Shaping a minibinder against thioredoxin

A tryptophan sits just ahead of the active-site cysteines of thioredoxin, a small redox protein, here from Gammaproteobacteria. With nearby prolines, methionines and exposed loop backbone, it forms the target site for a 74-residue minibinder. All structures and changes in binding described here are computed, not measured.

Target sequence: MTNQVIKLNDQNFESLNKKDAKLVVRLWAEWCAPCQMMSPIYEQVADNLADENIIMGELNIDDFPSVAAKLAVRSIPTVVVFKNGKEINRSVGMMPAPELQALILKD

Starting binder: MLEEDKEELARMVAGAKDDFEAGLIIEGFLAEKGYGDKLDEDDWRNLVRIAREFGLEVAADHYARNLKFFLAAQ

Predicted starting complex, target first:
């Protein structure tokens, strides 16, 4: 059973952030080699957390700069975690799967 | 970034076999030292300089574009 990573945009970011679930946002761009290295790590963590009430999303900052600006993202890769519509955690830079999973599960 | 950390990073990058290894070295170093969301404009410029000094085209492009993004977000 897999947990699909959702491609976020300016519309679905807002609606998904209103749901009774954690929303995880990975900010990336095509030019970001460390972001590309994180892709399989992020997919593995999404699979590991498939039974949790967690929505795993990713946002291309070149396609949707207004969302990146709203989140005050200043560099990539960056992961931001929301709960109840509010940011509860963030981490900047590449990280291995155990650290990413811990970031997401932390309250 | 402390000057000794800049010097240490440059030495580690000089030993990298290719762009991929260099990227892992830089990202691992930044994470280990706790520099994640603490890099300023001069730090981003130094990462670009180090990458270019050792001919690491992919790493240089990544850090140059992050510098541009960082400046735009201020």
């Amino acid at each position: 059973m897999t947990n699909q990573v959702i491609k976020l945009n300016d519309q679905n970011f807002e609606s998904l952030n209103k749901k009774d679930a954690k929303l995880v946002v990975r900010l990336w761009a095509e030019w970001c080699a460390p972001c590309q290295m994180m892709s399989p790590i992020y997919e593995q963590v999404a699979d590991n957390l498939a039974d949790e009430n967690i929505i795993m999303g990713e946002l291309n900052i070149d396609d949707f700069p207004s969302v990146a600006a709203k989140l005050a993202v200043r560099s990539i890769p960056t992961v931001v975690v929301f709960k109840n519509g509010k940011e509860i955690n963030r981490s900047v830079g590449m990280m291995p799967a155990p650290e990413l999973q811990a970031l997401i599960l932390k309250d | 970034m402390l000057e000794e950390d800049k010097e240490e990073l440059a030495r580690m990058v000089a030993g990298a076999k290719d762009d991929f290894e260099a990227g892992l070295i830089i990202e691992g170093f930044l994470a280990e030292k706790g520099y994640g969301d603490k890099l300023d404009e001069d730090d981003w410029r130094n990462l670009v300089r180090i990458a270019r000094e050792f001919g690491l085209e992919v790493a240089a492009d990544h850090y140059a574009r992050n510098l541009k993004f960082f400046l735009a977000a201020q």

Binder helix 2 lays F20, L24 and E27 across target P34, M37 and M94. Helix 4 covers target W31 and the loop from V73 to I76. Each variant is made from the template, the best design so far.

F69→Y/F70→I is expected to weaken binding greatly. In helix 4, F69 rests against target I61, V73, R74 and S75, and F70 against R74. The variant cannot be placed reliably on the target. Burying a hydroxyl or losing the neighboring ring could be responsible.

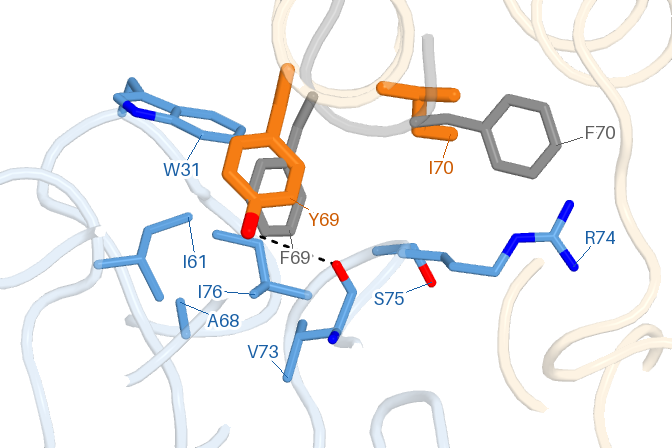
F69→Y/F70→I beside target I61, V73 and R74, with old side chains gray, new ones orange and target residues blue. Throughout, dashed lines are the polar contacts of just the one model drawn; the discussion ignores those that don't recur across predictions.

With N66→Q/F69→D, the binder is predicted to bind far less tightly. Binder N66, also in helix 4, touches target W31 and S75 and hydrogen-bonds to the backbone of I76. No dependable complex emerges. Glutamine may overreach that bond, while aspartate brings charge to a largely nonpolar patch.

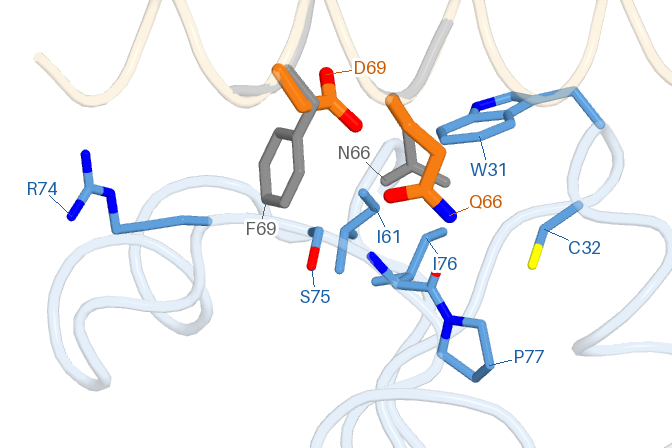
N66→Q/F69→D overlaid on the template's pose, near target W31, I61 and I76.

In the model, F20→Y/D37→K/R65→I/N66→G seems highly unfavorable to binding. The original residues touch target M37, V92, W31 and I76, respectively, and the variant's placement is uncertain. Glycine cannot make asparagine's side-chain hydrogen bond, but any of the four swaps may contribute.

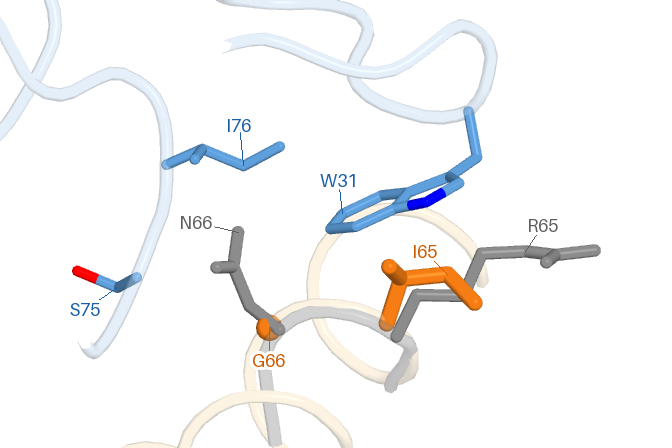
R65→I/N66→G overlaid on the template's pose, near target W31, S75 and I76.

G36→L/F69→I is expected to weaken the complex. Binder L36, in a loop, only grazes target V92 and G93. Binder I69 trades target S75 for W31, and binder E27 stops packing against target M94. The binder may sit differently, through either swap.

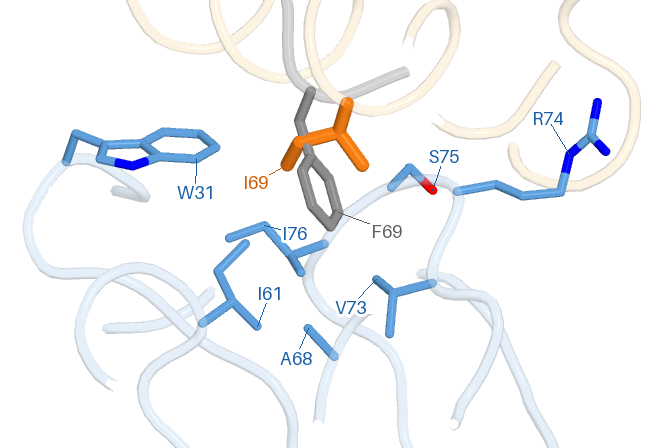
F69→I among target W31, I61, V73 and S75.

The predicted affinity of N66→E/F69→V is much lower than the template's, and no clear binding mode remains. Glutamate lacks the amide donor that may bond to the backbone of target I76, and valine probably covers less of the patch around target I61.

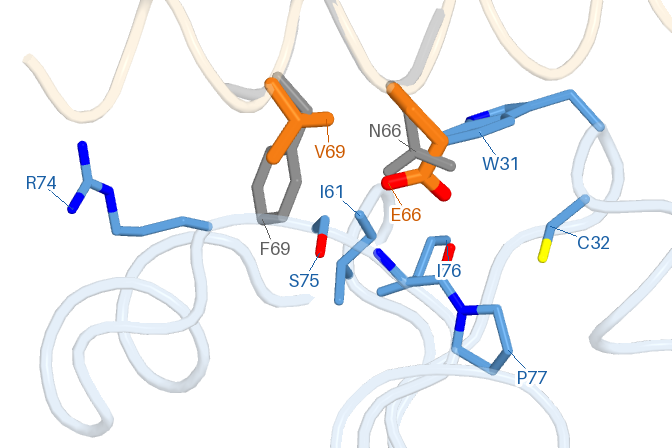
N66→E/F69→V overlaid on the template's pose, near target W31, I61 and I76.

If E27→R/F69→W were made, binding would be expected to suffer badly. Binder E27 lies against target P34 and hydrogen-bonds to the backbone of M94. Arginine reverses its charge, and tryptophan may be too bulky at binder position 69, but there is no trustworthy pose to check either idea against.

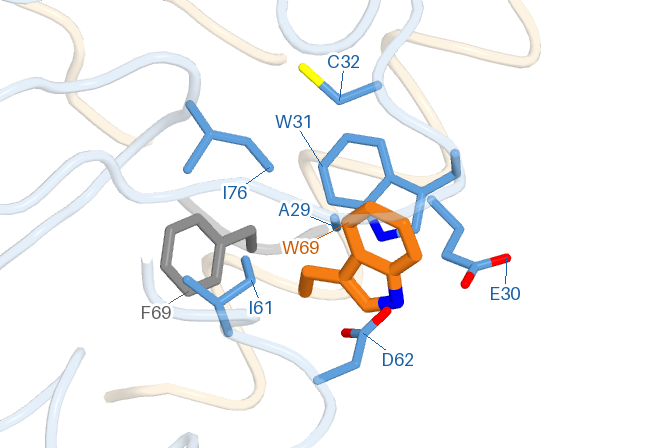
F69→W overlaid on the template's pose, near target W31, I61 and I76.

F20→V/H62→N is expected to weaken binding. Valine loses the phenylalanine's contact with target M37. In helix 4, asparagine keeps the histidine's contact with target P34 but loses C32. Both smaller side chains seem to leave nonpolar surface uncovered, and the starting design remains the template.

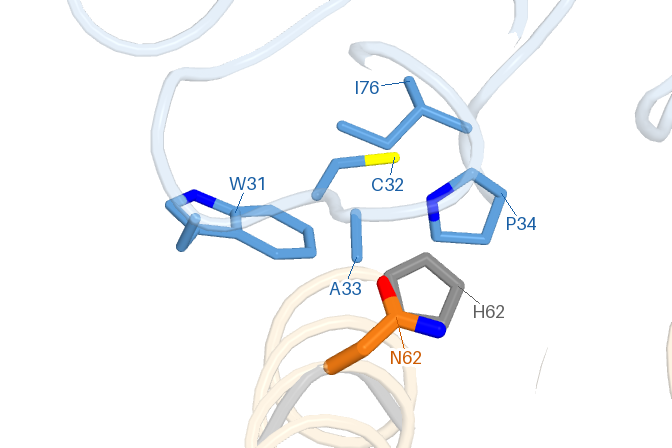
H62→N beside target C32 and P34.

With E27→H/A31→R, the modelled binder holds the target far more tightly. Binder H27 gives up glutamate's contacts and touches only target G93. One helical turn along, where alanine made no lasting contact, R31 hydrogen-bonds to the backbone of target V92 and M94, lies against M95 and forms a salt bridge with E99. Binder F20 and L24 also gain packing, while D37 loses some. Arginine's reach, donors and charge probably explain the gain, although the swap is not tested alone. This variant becomes the template.

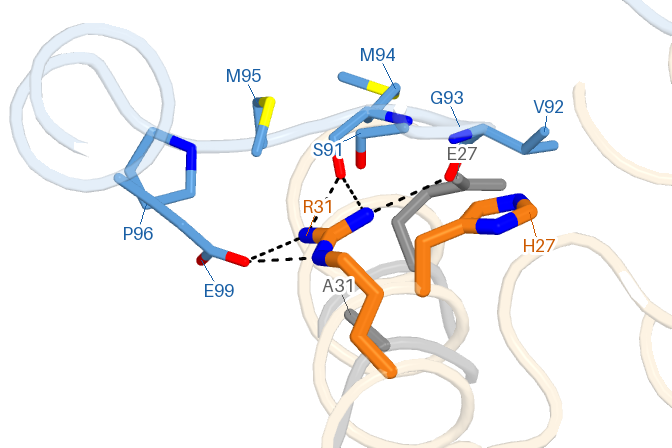
E27→H/A31→R near target V92, M94 and E99, with the earlier binder overlaid on the variant's pose.

In this template, F20→L/D37→G/R65→M/F70→N is computed to be very unfavorable to binding. Binder L20 keeps target M37 but loses I41 and M94. Binder M65 still meets target W31, G37 still only brushes target V92, and N70 adds a hydrogen bond to the backbone of target R74. Losing two aromatic rings may outweigh that bond.

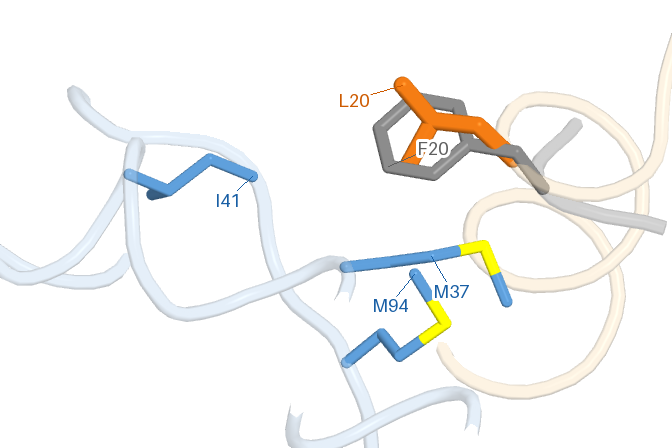
F20→L beside target M37, I41 and M94.

H27→E/G36→S/R65→H/F69→I is expected to strengthen the complex. The restored E27 returns to target P34 and M94, H65 stays on target W31, and S36 remains marginal. Binder I69 touches less than phenylalanine did, keeping target W31 and R74, but its neighbor F70 gains a main-chain hydrogen bond with R74. Packing also shifts at binder F20, L24 and D37. All four swaps carry forward, with none individually credited. Evidently the earlier gain can survive without H27, and I69 is tolerable in this company.

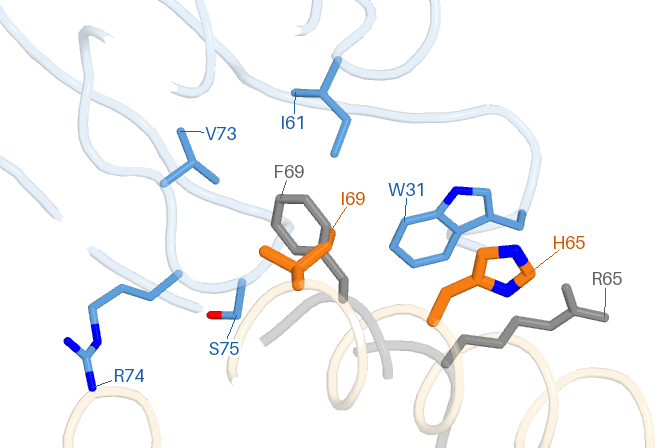
R65→H/F69→I beside target W31, I61 and R74.

The computed affinity of H62→W/H65→I is far below the template's. The histidines cover target C32, P34 and W31, and without them the binder finds no convincing position. Tryptophan may crowd the active site, or isoleucine may fit poorly against the target's indole ring.

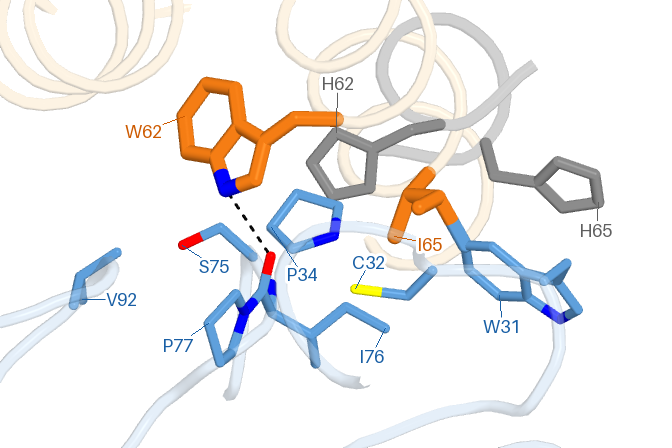
H62→W/H65→I beside target W31, C32 and P34.

If G23→L/W44→F were made, binding would be expected to improve. Glycine in helix 2 made no stable contact, whereas leucine reaches target P34 and M37, plausibly filling a hydrophobic gap. In helix 3, F44 keeps little of tryptophan's contact with target S75. Binder E27 regains its bond to the backbone of target M94, and R31 adds one to target S91. Both swaps enter the template.

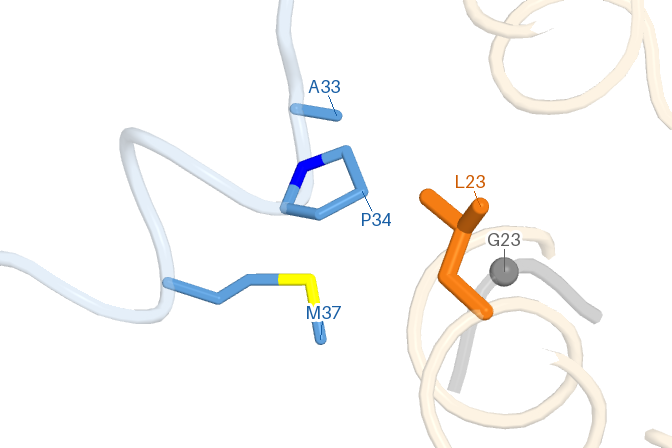
G23→L beside target A33, P34 and M37.

L24→F/R31→T/H62→S/Q74→M is expected to weaken binding sharply. Binder T31 retains only the backbone bond to target M94, losing S91, V92, M95 and the E99 salt bridge. Binder F24 loses target M94, S62 moves from target C32 and P34 to A33, and terminal M74 makes no lasting contact. The dismantled arginine network is the likeliest cause.

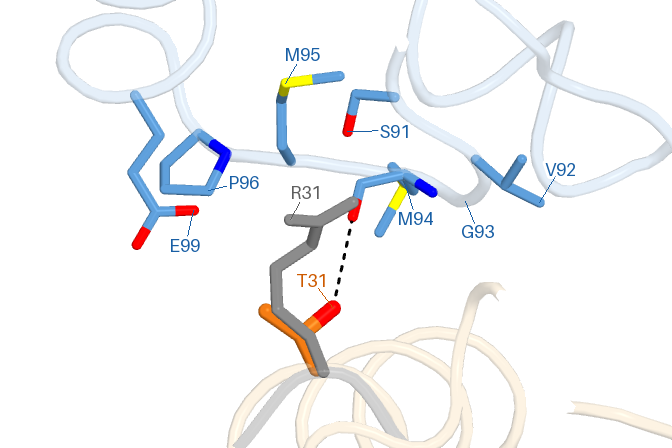
R31→T beside target S91, V92, M94 and E99.

With L23→F/S36→L, the binder is predicted to bind less tightly. Binder F23 adds target A33, and L36 settles against target V92 and G93. However, binder R31 loses its bonds to target S91 and V92, and E27 leaves target P34. The added bulk seems to displace more useful interactions.

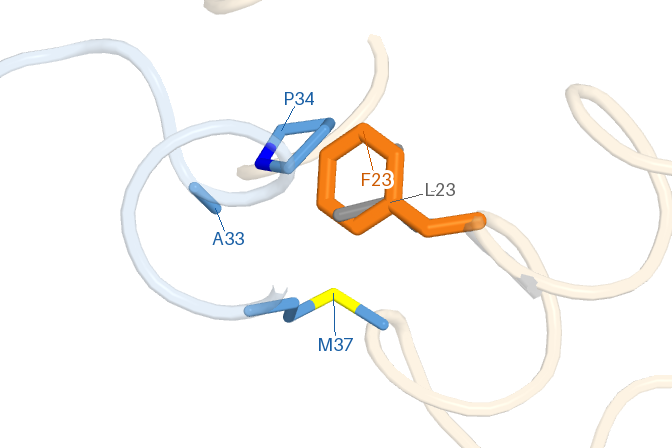
L23→F beside target A33, P34 and M37.

In the model, D37→F/F44→Q seems strongly unfavorable to binding. In the template, loop residue D37 leans on target V92, and F44 scarcely reaches target S75. The variant has no reliable pose, and these modest contacts do not explain so large a loss.

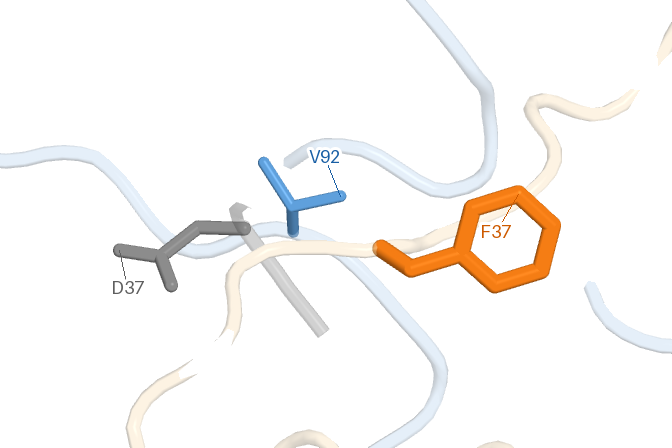
D37→F overlaid on the template's pose, near target V92.

H62→S/I69→F is expected to leave the complex about as stable as before. Binder S62 exchanges packing on target C32 and P34 for contact with A33 and hydrogen bonds to the backbone of W31 and A33. Binder F69 adds target V73 and S75. The swaps may each be neutral or may cancel, and neither is kept.

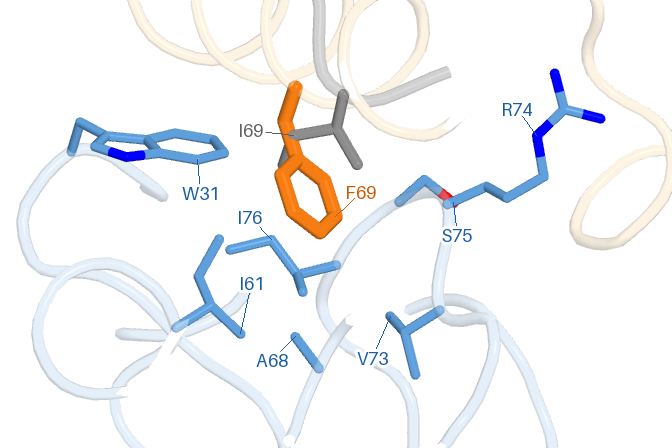
I69→F among target W31, I61, V73 and S75.

The best design overall carries G23→L/A31→R/G36→S/W44→F/R65→H/F69→I. Its interface is modelled with confidence, and it is predicted to bind far better than the starting design.

Final binder: MLEEDKEELARMVAGAKDDFEALLIIEGFLREKGYSDKLDEDDFRNLVRIAREFGLEVAADHYAHNLKIFLAAQ

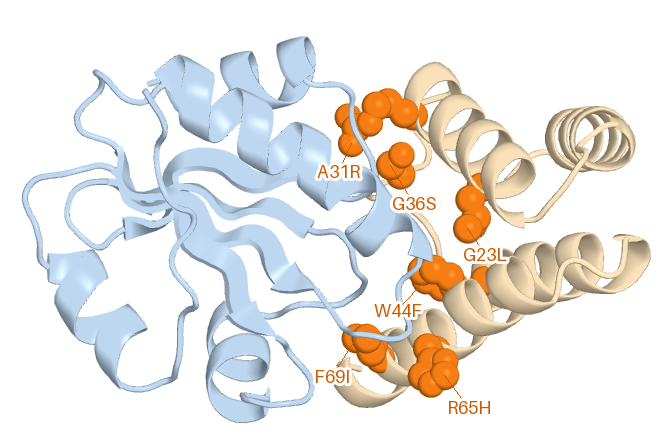
The final complex, with the target pale blue, the binder pale orange and side chains that differ from the start as orange spheres.

On binder helix 2, the predictions favor a long, positive hydrogen-bond donor at 31, reaching target E99 and the backbone of V92 and M94. They also favor glutamate at 27, and an aromatic ring at 20 with leucines at 23 and 24 over target P34, M37 and M94. On helix 4, they favor asparagine at 66 for the backbone of target I76, histidines at 62 and 65 around target W31 to P34, isoleucine or phenylalanine at 69, and phenylalanine at 70 against target R74. Serine may also serve at 62.

Because the swaps always come in groups, the cautions are tentative. The predictions disfavor replacing binder N66, shortening F20 or R31, putting charge or a larger ring at 69, and adding bulk such as phenylalanine at 23, leucine at 36 or tryptophan at 62.